# Fitting a nanobody to a PI3K Ras-binding domain

A histidine sits in a loop of the target, surrounded by side chains from a nanobody's framework and binding loops (CDRs). The target is the Ras-binding domain of phosphatidylinositol 3-kinase 1 from Dictyostelium discoideum. No experiment stands behind the structures or binding outcomes here; all are computed predictions.

Target sequence: GNKILISIFLPITQVTKTLDLELNETADQFTNRLFTKNYSKHLPNVNSNDFILKVVGSSDFIHGPHDIRTFESIRNHIIQGTKPQLTLIQ

Starting nanobody: ELQLVESGGGLVQAGGSLTVSCAASGRTDNIILMGWSRQAPGKERELVAGIGPKGFTTYADSVKGRFTISRDNAKNTLYLQMNSLKPEDTAMYYCAALREDDGDDYDGKEIDYWGQGTQVTVSG

Co-folded model of the target and the binder:
């Protein structure tokens, strides 16, 4: 399909969530959607630019206007059919 | 059920200070965010300040540097210290909490709770 499941740790709320990742989203688009969905309800002025996505166990930093599927750590999980575990870091 | 009760509102002169409080009771476990919003007459409700469980804080631009959000976890109480108050800060101030429902960590049920508000009036 055109999406995969991912697990992500959200440090501001300290929760881990399972979310759909659209394979044609850019890294920036996904990060913005993540912040809007999870932080906008009660947190004014939370800026996604202060955070960066990372797959646990990888050296890749996932950011920018490129489709998120093009990052090697994400692409490897797509090929293997496995669920990547992500985190936001500052 | 989680209940939120604000207190400490009142009339204060411009340039003055005031602290409002929000006491949480009932189901206080799994609160993942707390915050303050306000609504002035004729205006839409706006976010003022928010706080996460590990102490992450953020503020609206209009209050940054003047307001401080804090919480006392032992008392389940949220505070907003308001300094250098302006007439534009006049509003009903509402406490809010976001609670994650137990046993569901996938796109799970996050439930918003709101207090009844406390009025802050800044004369000037």
């Amino acid at each position: 399909g055109n999406k995969i499941l991912i697990s992500i740790f959200l440090p501001i709320t300290q929760v881990t969530k399972t979310l759909d990742l659209e394979l044609n989203e850019t890294a920036d688009q996904f990060t913005n959607r993540l912040f809007t969905k999870n932080y906008s309800k009660h947190l004014p002025n939370v800026n996604s630019n202060d955070f960066i996505l990372k797959v646990v166990g990888s050296s890749d930093f996932i950011h920018g206007p490129h489709d998120i599927r093009t990052f090697e750590s994400i692409r490897n999980h797509i090929i293997q059919g496995t669920k990547p575990q992500l985190t936001l870091i500052q | 059920e989680l209940q939120l009760v604000e207190s400490g509102g009142g009339l204060v002169q411009a340039g003055g200070s005031l602290t409002v409080s929000c006491a949480a009771s009932g189901r206080t476990d799994n609160i993942i965010l707390m915050g303050w919003s306000r609504q002035a007459p004729g205006k839409e409700r706006e976010l003022v300040a928010g706080i996460g469980p590990k102490g992450f804080t953020t503020y609206a631009d209009s209050v940054k540097g003047r307001f401080t959000i804090s919480r006392d976890n032992a008392k389940n109480t949220l505070y907003l210290q308001m300094n250098s108050l302006k007439p534009e800060d006049t509003a009903m101030y509402y406490c809010a909490a976001l609670r994650e429902d137990d046993g569901d960590d996938y796109d799970g049920k996050e439930i918003d709770y709101w207090g009844q508000g406390t009025q802050v009036t800044v004369s000037g």

Numbering runs sequentially along each chain, with no antibody scheme. Each step mutates the template, meaning the best nanobody so far.

## The histidine and CDR3

Step 1. In CDR3, L98 rests against that histidine, target H42. Is the binder improved by L98->D?

Result: It appears not; predicted binding worsens, and the template stays. D98 only grazes H42. Binder D105 gains contacts with target K17 and T18, but the salt bridges from binder D107 and E110 to target K37 and K17 disappear. A charge here may be costly to shield from water and may unsettle CDR3.

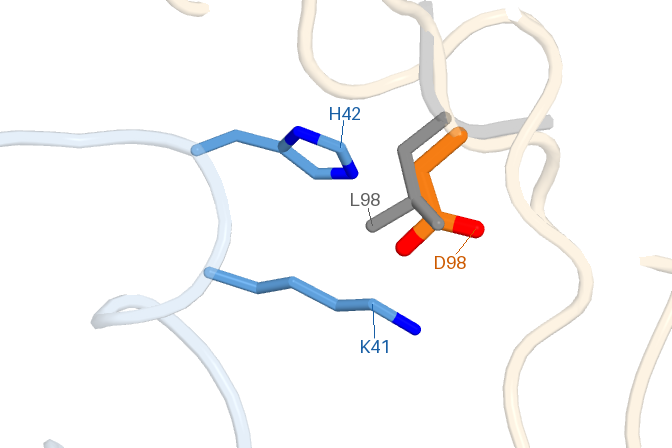
L98->D beside target K41 and H42, with the old side chain gray, the new one orange and target residues blue. Throughout, dashed lines are the polar contacts of just the one model drawn; the text goes by what most predictions agree on, which may be fewer bonds.

## CDR1, CDR2 and the stretch around target T13

Step 2. In CDR2, P53 lies against target T13 and Q14. Does P53->I make a stronger binder than the template, or a weaker one?

Result: Neither; predicted binding is about equal, so the mutation is left out. I53 still touches Q14 and forms a backbone hydrogen bond with target I12, plausibly because isoleucine has the amide hydrogen that proline lacks. CDR3 contacts also shift, with no net benefit.

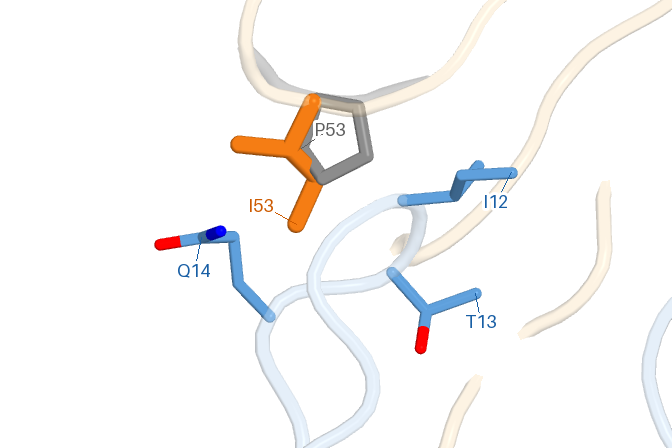
P53->I with target I12, T13 and Q14.

Step 3. CDR1's I32 touches target T13 and V15. In CDR2, K54 meets target Q14, and F56 meets target I12 and V46. Together, are I32->L, K54->T and F56->Y affinity-enhancing, affinity-reducing or neutral?

Result: Affinity-enhancing, by prediction, and this becomes the template. L32 keeps T13, T54 keeps Q14, and Y56 lies against I12 and target F51. The aromatic contact may help, as may removing a charge, but no mutation can be credited alone.

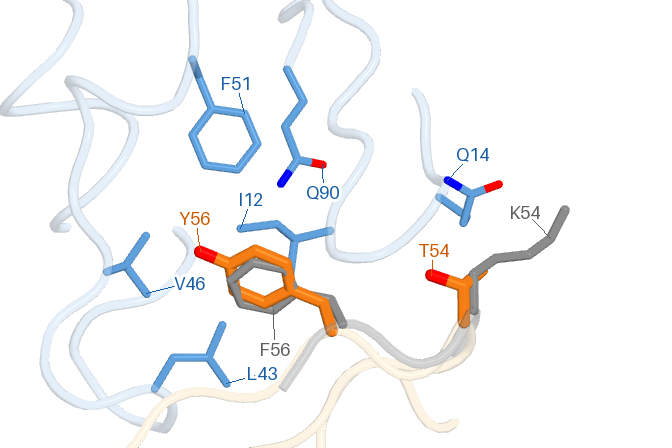
F56->Y and K54->T among target I12, Q14, L43, V46 and F51.

Step 4. M34 in CDR1 has no stable target contact, P53 touches target T13, and T58 rests on target P44 while hydrogen-bonding to its backbone. Do M34->A, P53->I and T58->S improve the binder?

Result: It appears so; predicted binding improves slightly, and all three carry forward. A34 grazes target H42, I53 adds target Q14 and the backbone bond to target I12, and S58 preserves the P44 bond. Binder L32 also reaches target V15. Since P53->I alone is neutral in step 2, the gain may depend on its companions or the changed template.

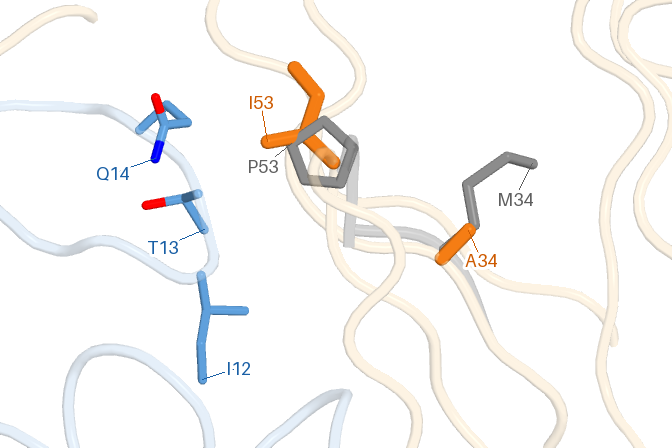
P53->I and M34->A, shown with target I12, T13 and Q14.

Step 5. G50 in CDR2 lightly brushes target H42, L43 and P44. I53 contacts target I12, T13 and Q14, and T54 also touches Q14. Is a variant with G50->K, I53->S and T54->M stronger or weaker?

Result: Far weaker, the prediction says, and the template stands. The complex cannot be modelled reliably. One possibility is that lysine finds no room where glycine faces the target loop, although the other mutations may contribute.

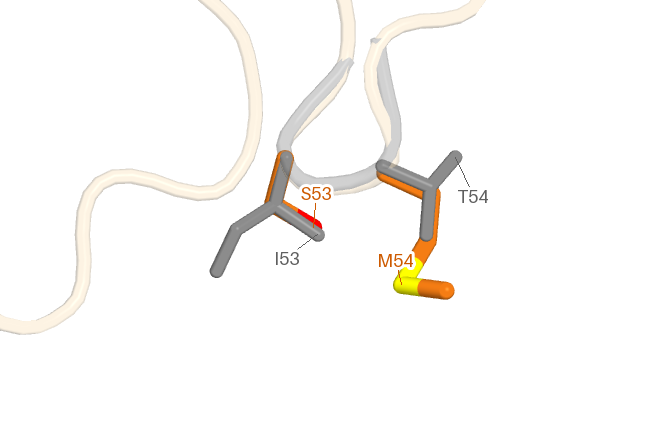
I53->S and T54->M, with the old binder overlaid on the new pose.

Step 6. I53 lies along target I12 to Q14, while S58 hydrogen-bonds to the backbone of target P44. Would you class I53->T with S58->W as enhancing, reducing or neutral for affinity?

Result: Sharply reducing, as computed, so neither is kept. No trustworthy binding arrangement emerges. Tryptophan may be too bulky beside P44, but this pair does not isolate it.

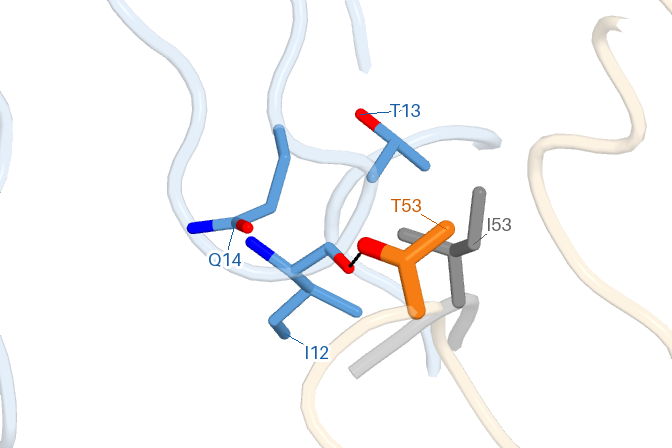
I53->T next to target I12, T13 and Q14.

Step 7. L32 touches target T13 and V15, whereas CDR3's Y106 has no regular partner in this template. Is the binder improved by L32->I and Y106->E?

Result: It appears not; predicted binding hardly changes, and the template remains. I32 covers the same residues, E106 finds no partner, and binder E100 settles against V15. Leucine and isoleucine seem to serve this small patch equally well.

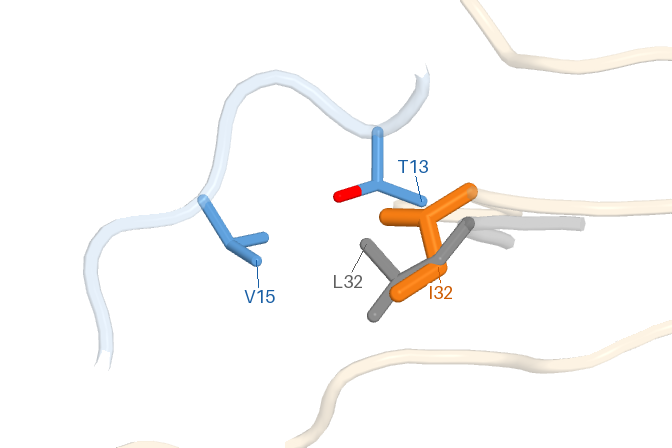
L32->I with target T13 and V15.

Step 8. Again L32 covers target T13 and V15, G50 skims target H42 to P44, and Y106 is unengaged. Do L32->T, G50->L and Y106->Q give a stronger binder or a weaker one?

Result: A much weaker one is predicted, and it is set aside. There is no dependable pose to inspect. As in step 5, position 50 acquires a large side chain, which suggests crowding without proving it.

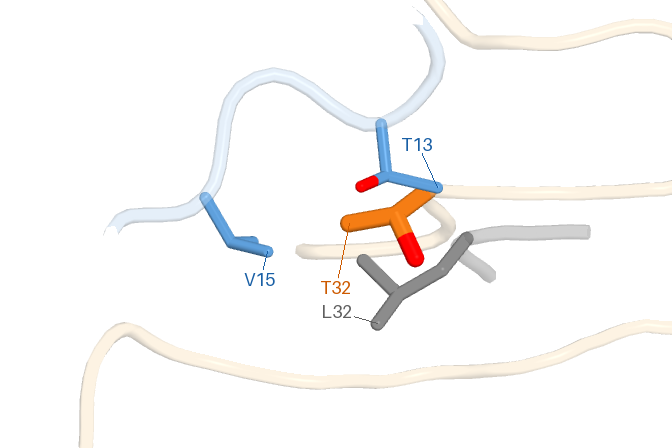
L32->T with target T13 and V15.

Step 9. G52 in CDR2 makes only glancing contact with target I12 and L43. Is G52->A affinity-enhancing, affinity-reducing or neutral?

Result: Slightly enhancing in the model, and A52 joins the template. It presses against I12, its methyl probably filling a small gap. The hydrogen bond to the I12 backbone passes from binder I53 to T54, which now also touches target I12 and T13. Meanwhile I53 leaves target Q14, and Y56 leaves target F51.

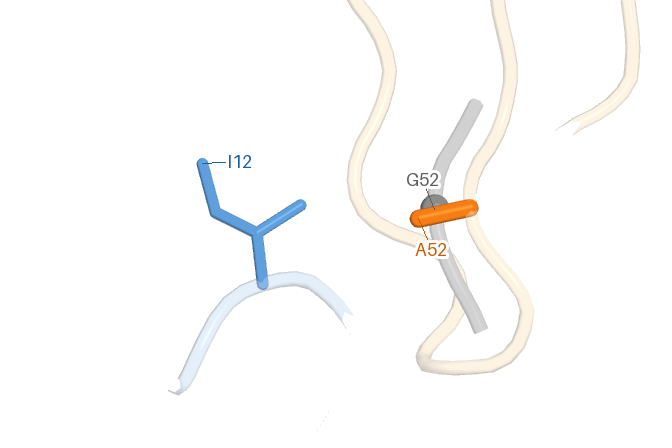
G52->A beside target I12.

## Around target P44, K17 and H42

Step 10. The small hydroxyl side chain of S58 bonds to the backbone of target P44. Does S58->H improve the binder?

Result: It appears not; predicted binding worsens greatly, so serine stays. H58 hydrogen-bonds to the backbones of target P44 and N45 and lies against both, as well as target V46. Elsewhere, binder T54, Y56 and Y106 lose target T13, L43 and T18 respectively, while D107 gains target K17 and T18. The ring may win local contacts at the expense of the overall fit.

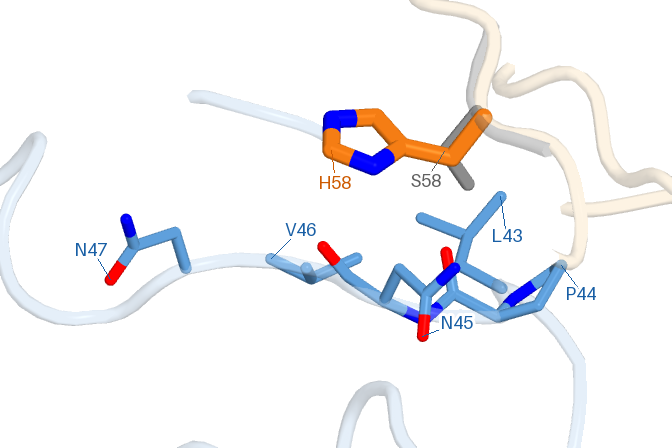
S58->H alongside target L43, P44, N45, V46 and N47.

Step 11. In CDR3, E100 just reaches target V15 and K17, and D107 has no lasting contact. Is the variant with E100->R and D107->G stronger or weaker?

Result: Slightly stronger, by prediction, and both enter the template. G107 grazes target T18, while R100 sits near the similarly positive K17. That should be unfavorable, so the contacts do not explain the gain.

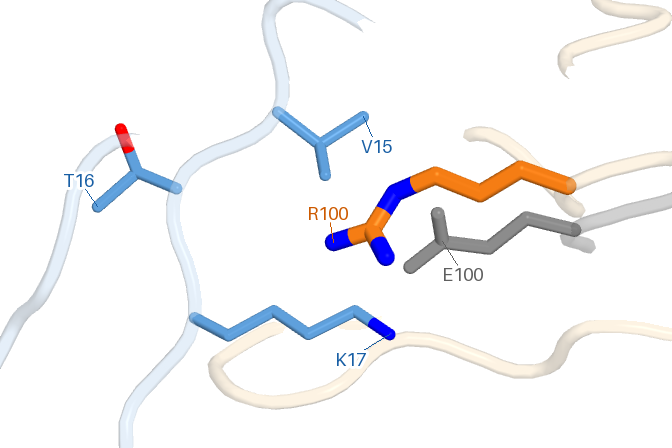
E100->R near target V15, T16 and K17.

Step 12. R100 is close to target K17, D101 has no stable partner, and Y106 now rests on target T18. How would you categorise R100->L, D101->N and Y106->R: enhancing, reducing or neutral?

Result: Neutral for predicted affinity, and none is adopted. The new residues make no lasting contacts, and binder Y56 loses target L43. Relief of repulsion might offset lost packing, or these positions may simply matter little.

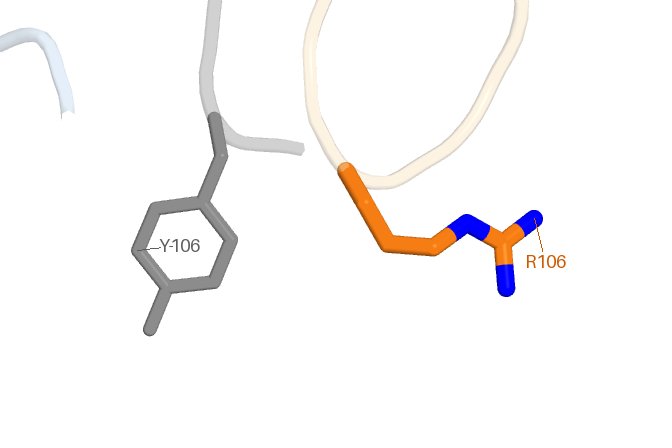
Y106->R, with the old binder overlaid on the new pose.

Step 13. S58 still holds its hydrogen bond to target P44. Is the binder improved by S58->L?

Result: It appears not; computed binding is about the same, and serine remains. L58 exchanges the bond for packing against target P44 and V46. Binder L33 gains target Y39, and Y56 moves from target L43 to F51. Nonpolar contact apparently compensates for the bond, and leucine may fit where a rigid ring does not.

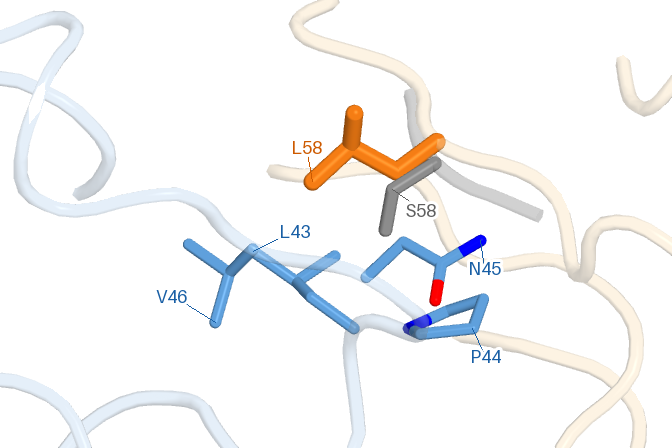
S58->L alongside target L43, P44, N45 and V46.

Step 14. Y56 lies against target I12 and L43, L98 against target H42, and Y106 against target T18. Do Y56->L, L98->Y and Y106->D strengthen or weaken the binder?

Result: They are predicted to weaken it greatly, and the template holds. L56 has no stable contact, and binder T54 no longer packs against I12. Y98 touches target N38 and H42 and bonds to the backbone of target K37, while D106 engages target K17 and T18. Lost packing around I12 may outweigh these additions, though the mutations are not separated.

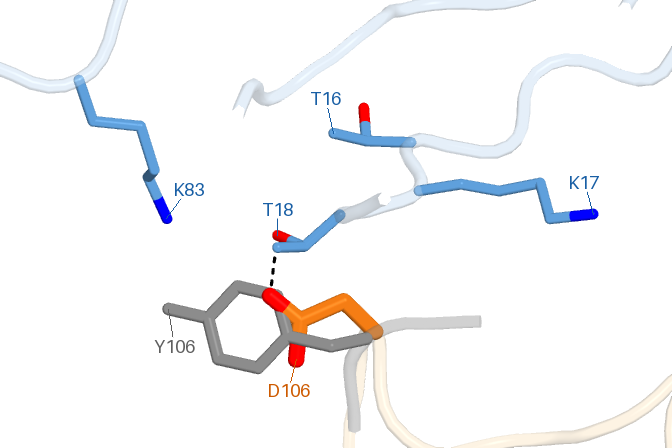
Y106->D with target T16, K17, T18 and K83.

Step 15. L98 leans on target H42. Is L98->N affinity-enhancing, affinity-reducing or neutral?

Result: Neutral, as modelled, so leucine is retained. N98 maintains the H42 contact, although binder Y106 loses target T18. Asparagine resembles aspartate in size, so the setback in step 1 more likely reflects charge than polarity, bearing in mind that the templates differ.

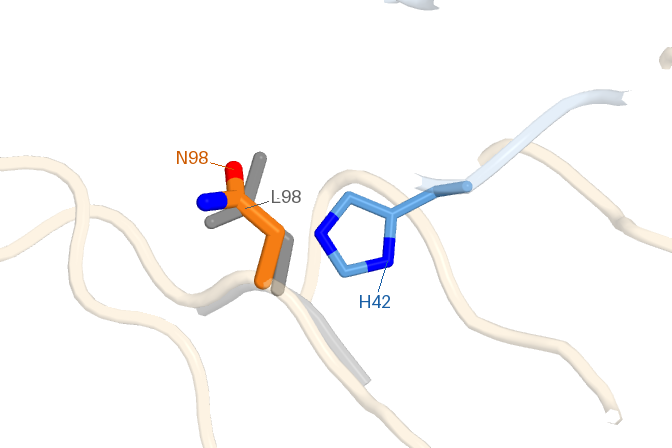
L98->N beside target H42.

Step 16. I53 touches target T13, S58 bonds to target P44, and the backbone of Y59 bonds to target N45. Do I53->W, S58->L and Y59->L improve the binder?

Result: It appears not; predicted binding slips slightly, and the template is unchanged. W53 bonds to the T13 backbone and covers target T13 and Q14, L58 meets target P44 and V46, and L59 keeps the N45 bond. Binder L32 and T54 lose packing against target T13 and I12 respectively. Because S58->L alone is neutral, suspicion falls on the other mutations or the combination.

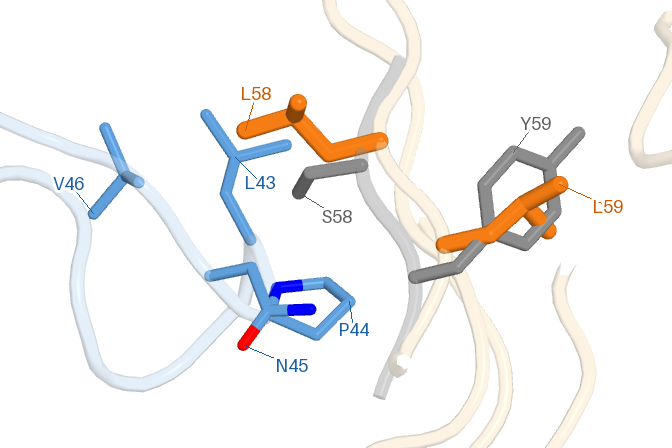
S58->L and Y59->L with target L43, P44, N45 and V46.

## The whole interface

The best design is the template from step 11, which is predicted to bind far better than the start, with a confidently modelled interface. It carries I32->L, M34->A, G52->A, P53->I, K54->T, F56->Y, T58->S, E100->R and D107->G.

Final nanobody: ELQLVESGGGLVQAGGSLTVSCAASGRTDNILLAGWSRQAPGKERELVAGIAITGYTSYADSVKGRFTISRDNAKNTLYLQMNSLKPEDTAMYYCAALRRDDGDDYGGKEIDYWGQGTQVTVSG

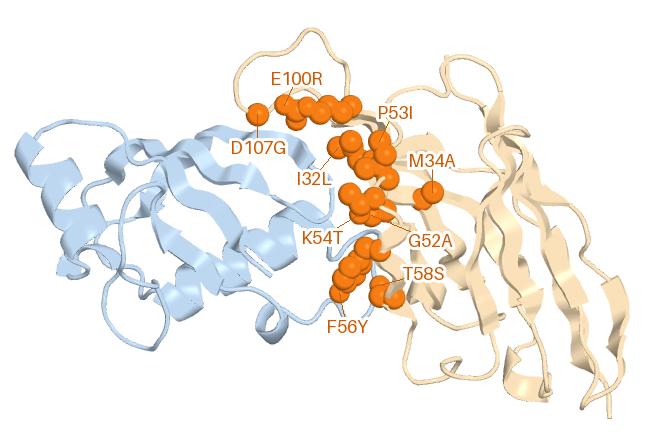
The final complex, with the target pale blue, the binder pale orange and side chains that differ from the start as orange spheres.

Around target I12 to V15, the predictions favor close, largely nonpolar packing: leucine or isoleucine at binder position 32, alanine at 52, and I53, T54 and Y56, with a hydrogen bond to the I12 backbone. Target H42 is surrounded by binder L33, L47, a hydrogen-bonding D112 and an uncharged leucine or asparagine at 98. Serine or leucine at 58 suits target P44. Binder D61 and the backbone at 59 bond to target N45, and E110 pairs with target K17, though the contributions of unmutated residues remain untested.

The predictions disfavor aspartate at 98 and histidine at 58. Less certainly, because the evidence comes from combined mutations, they favor keeping glycine at 50, retaining an aromatic ring at 56 and avoiding tryptophan at 58.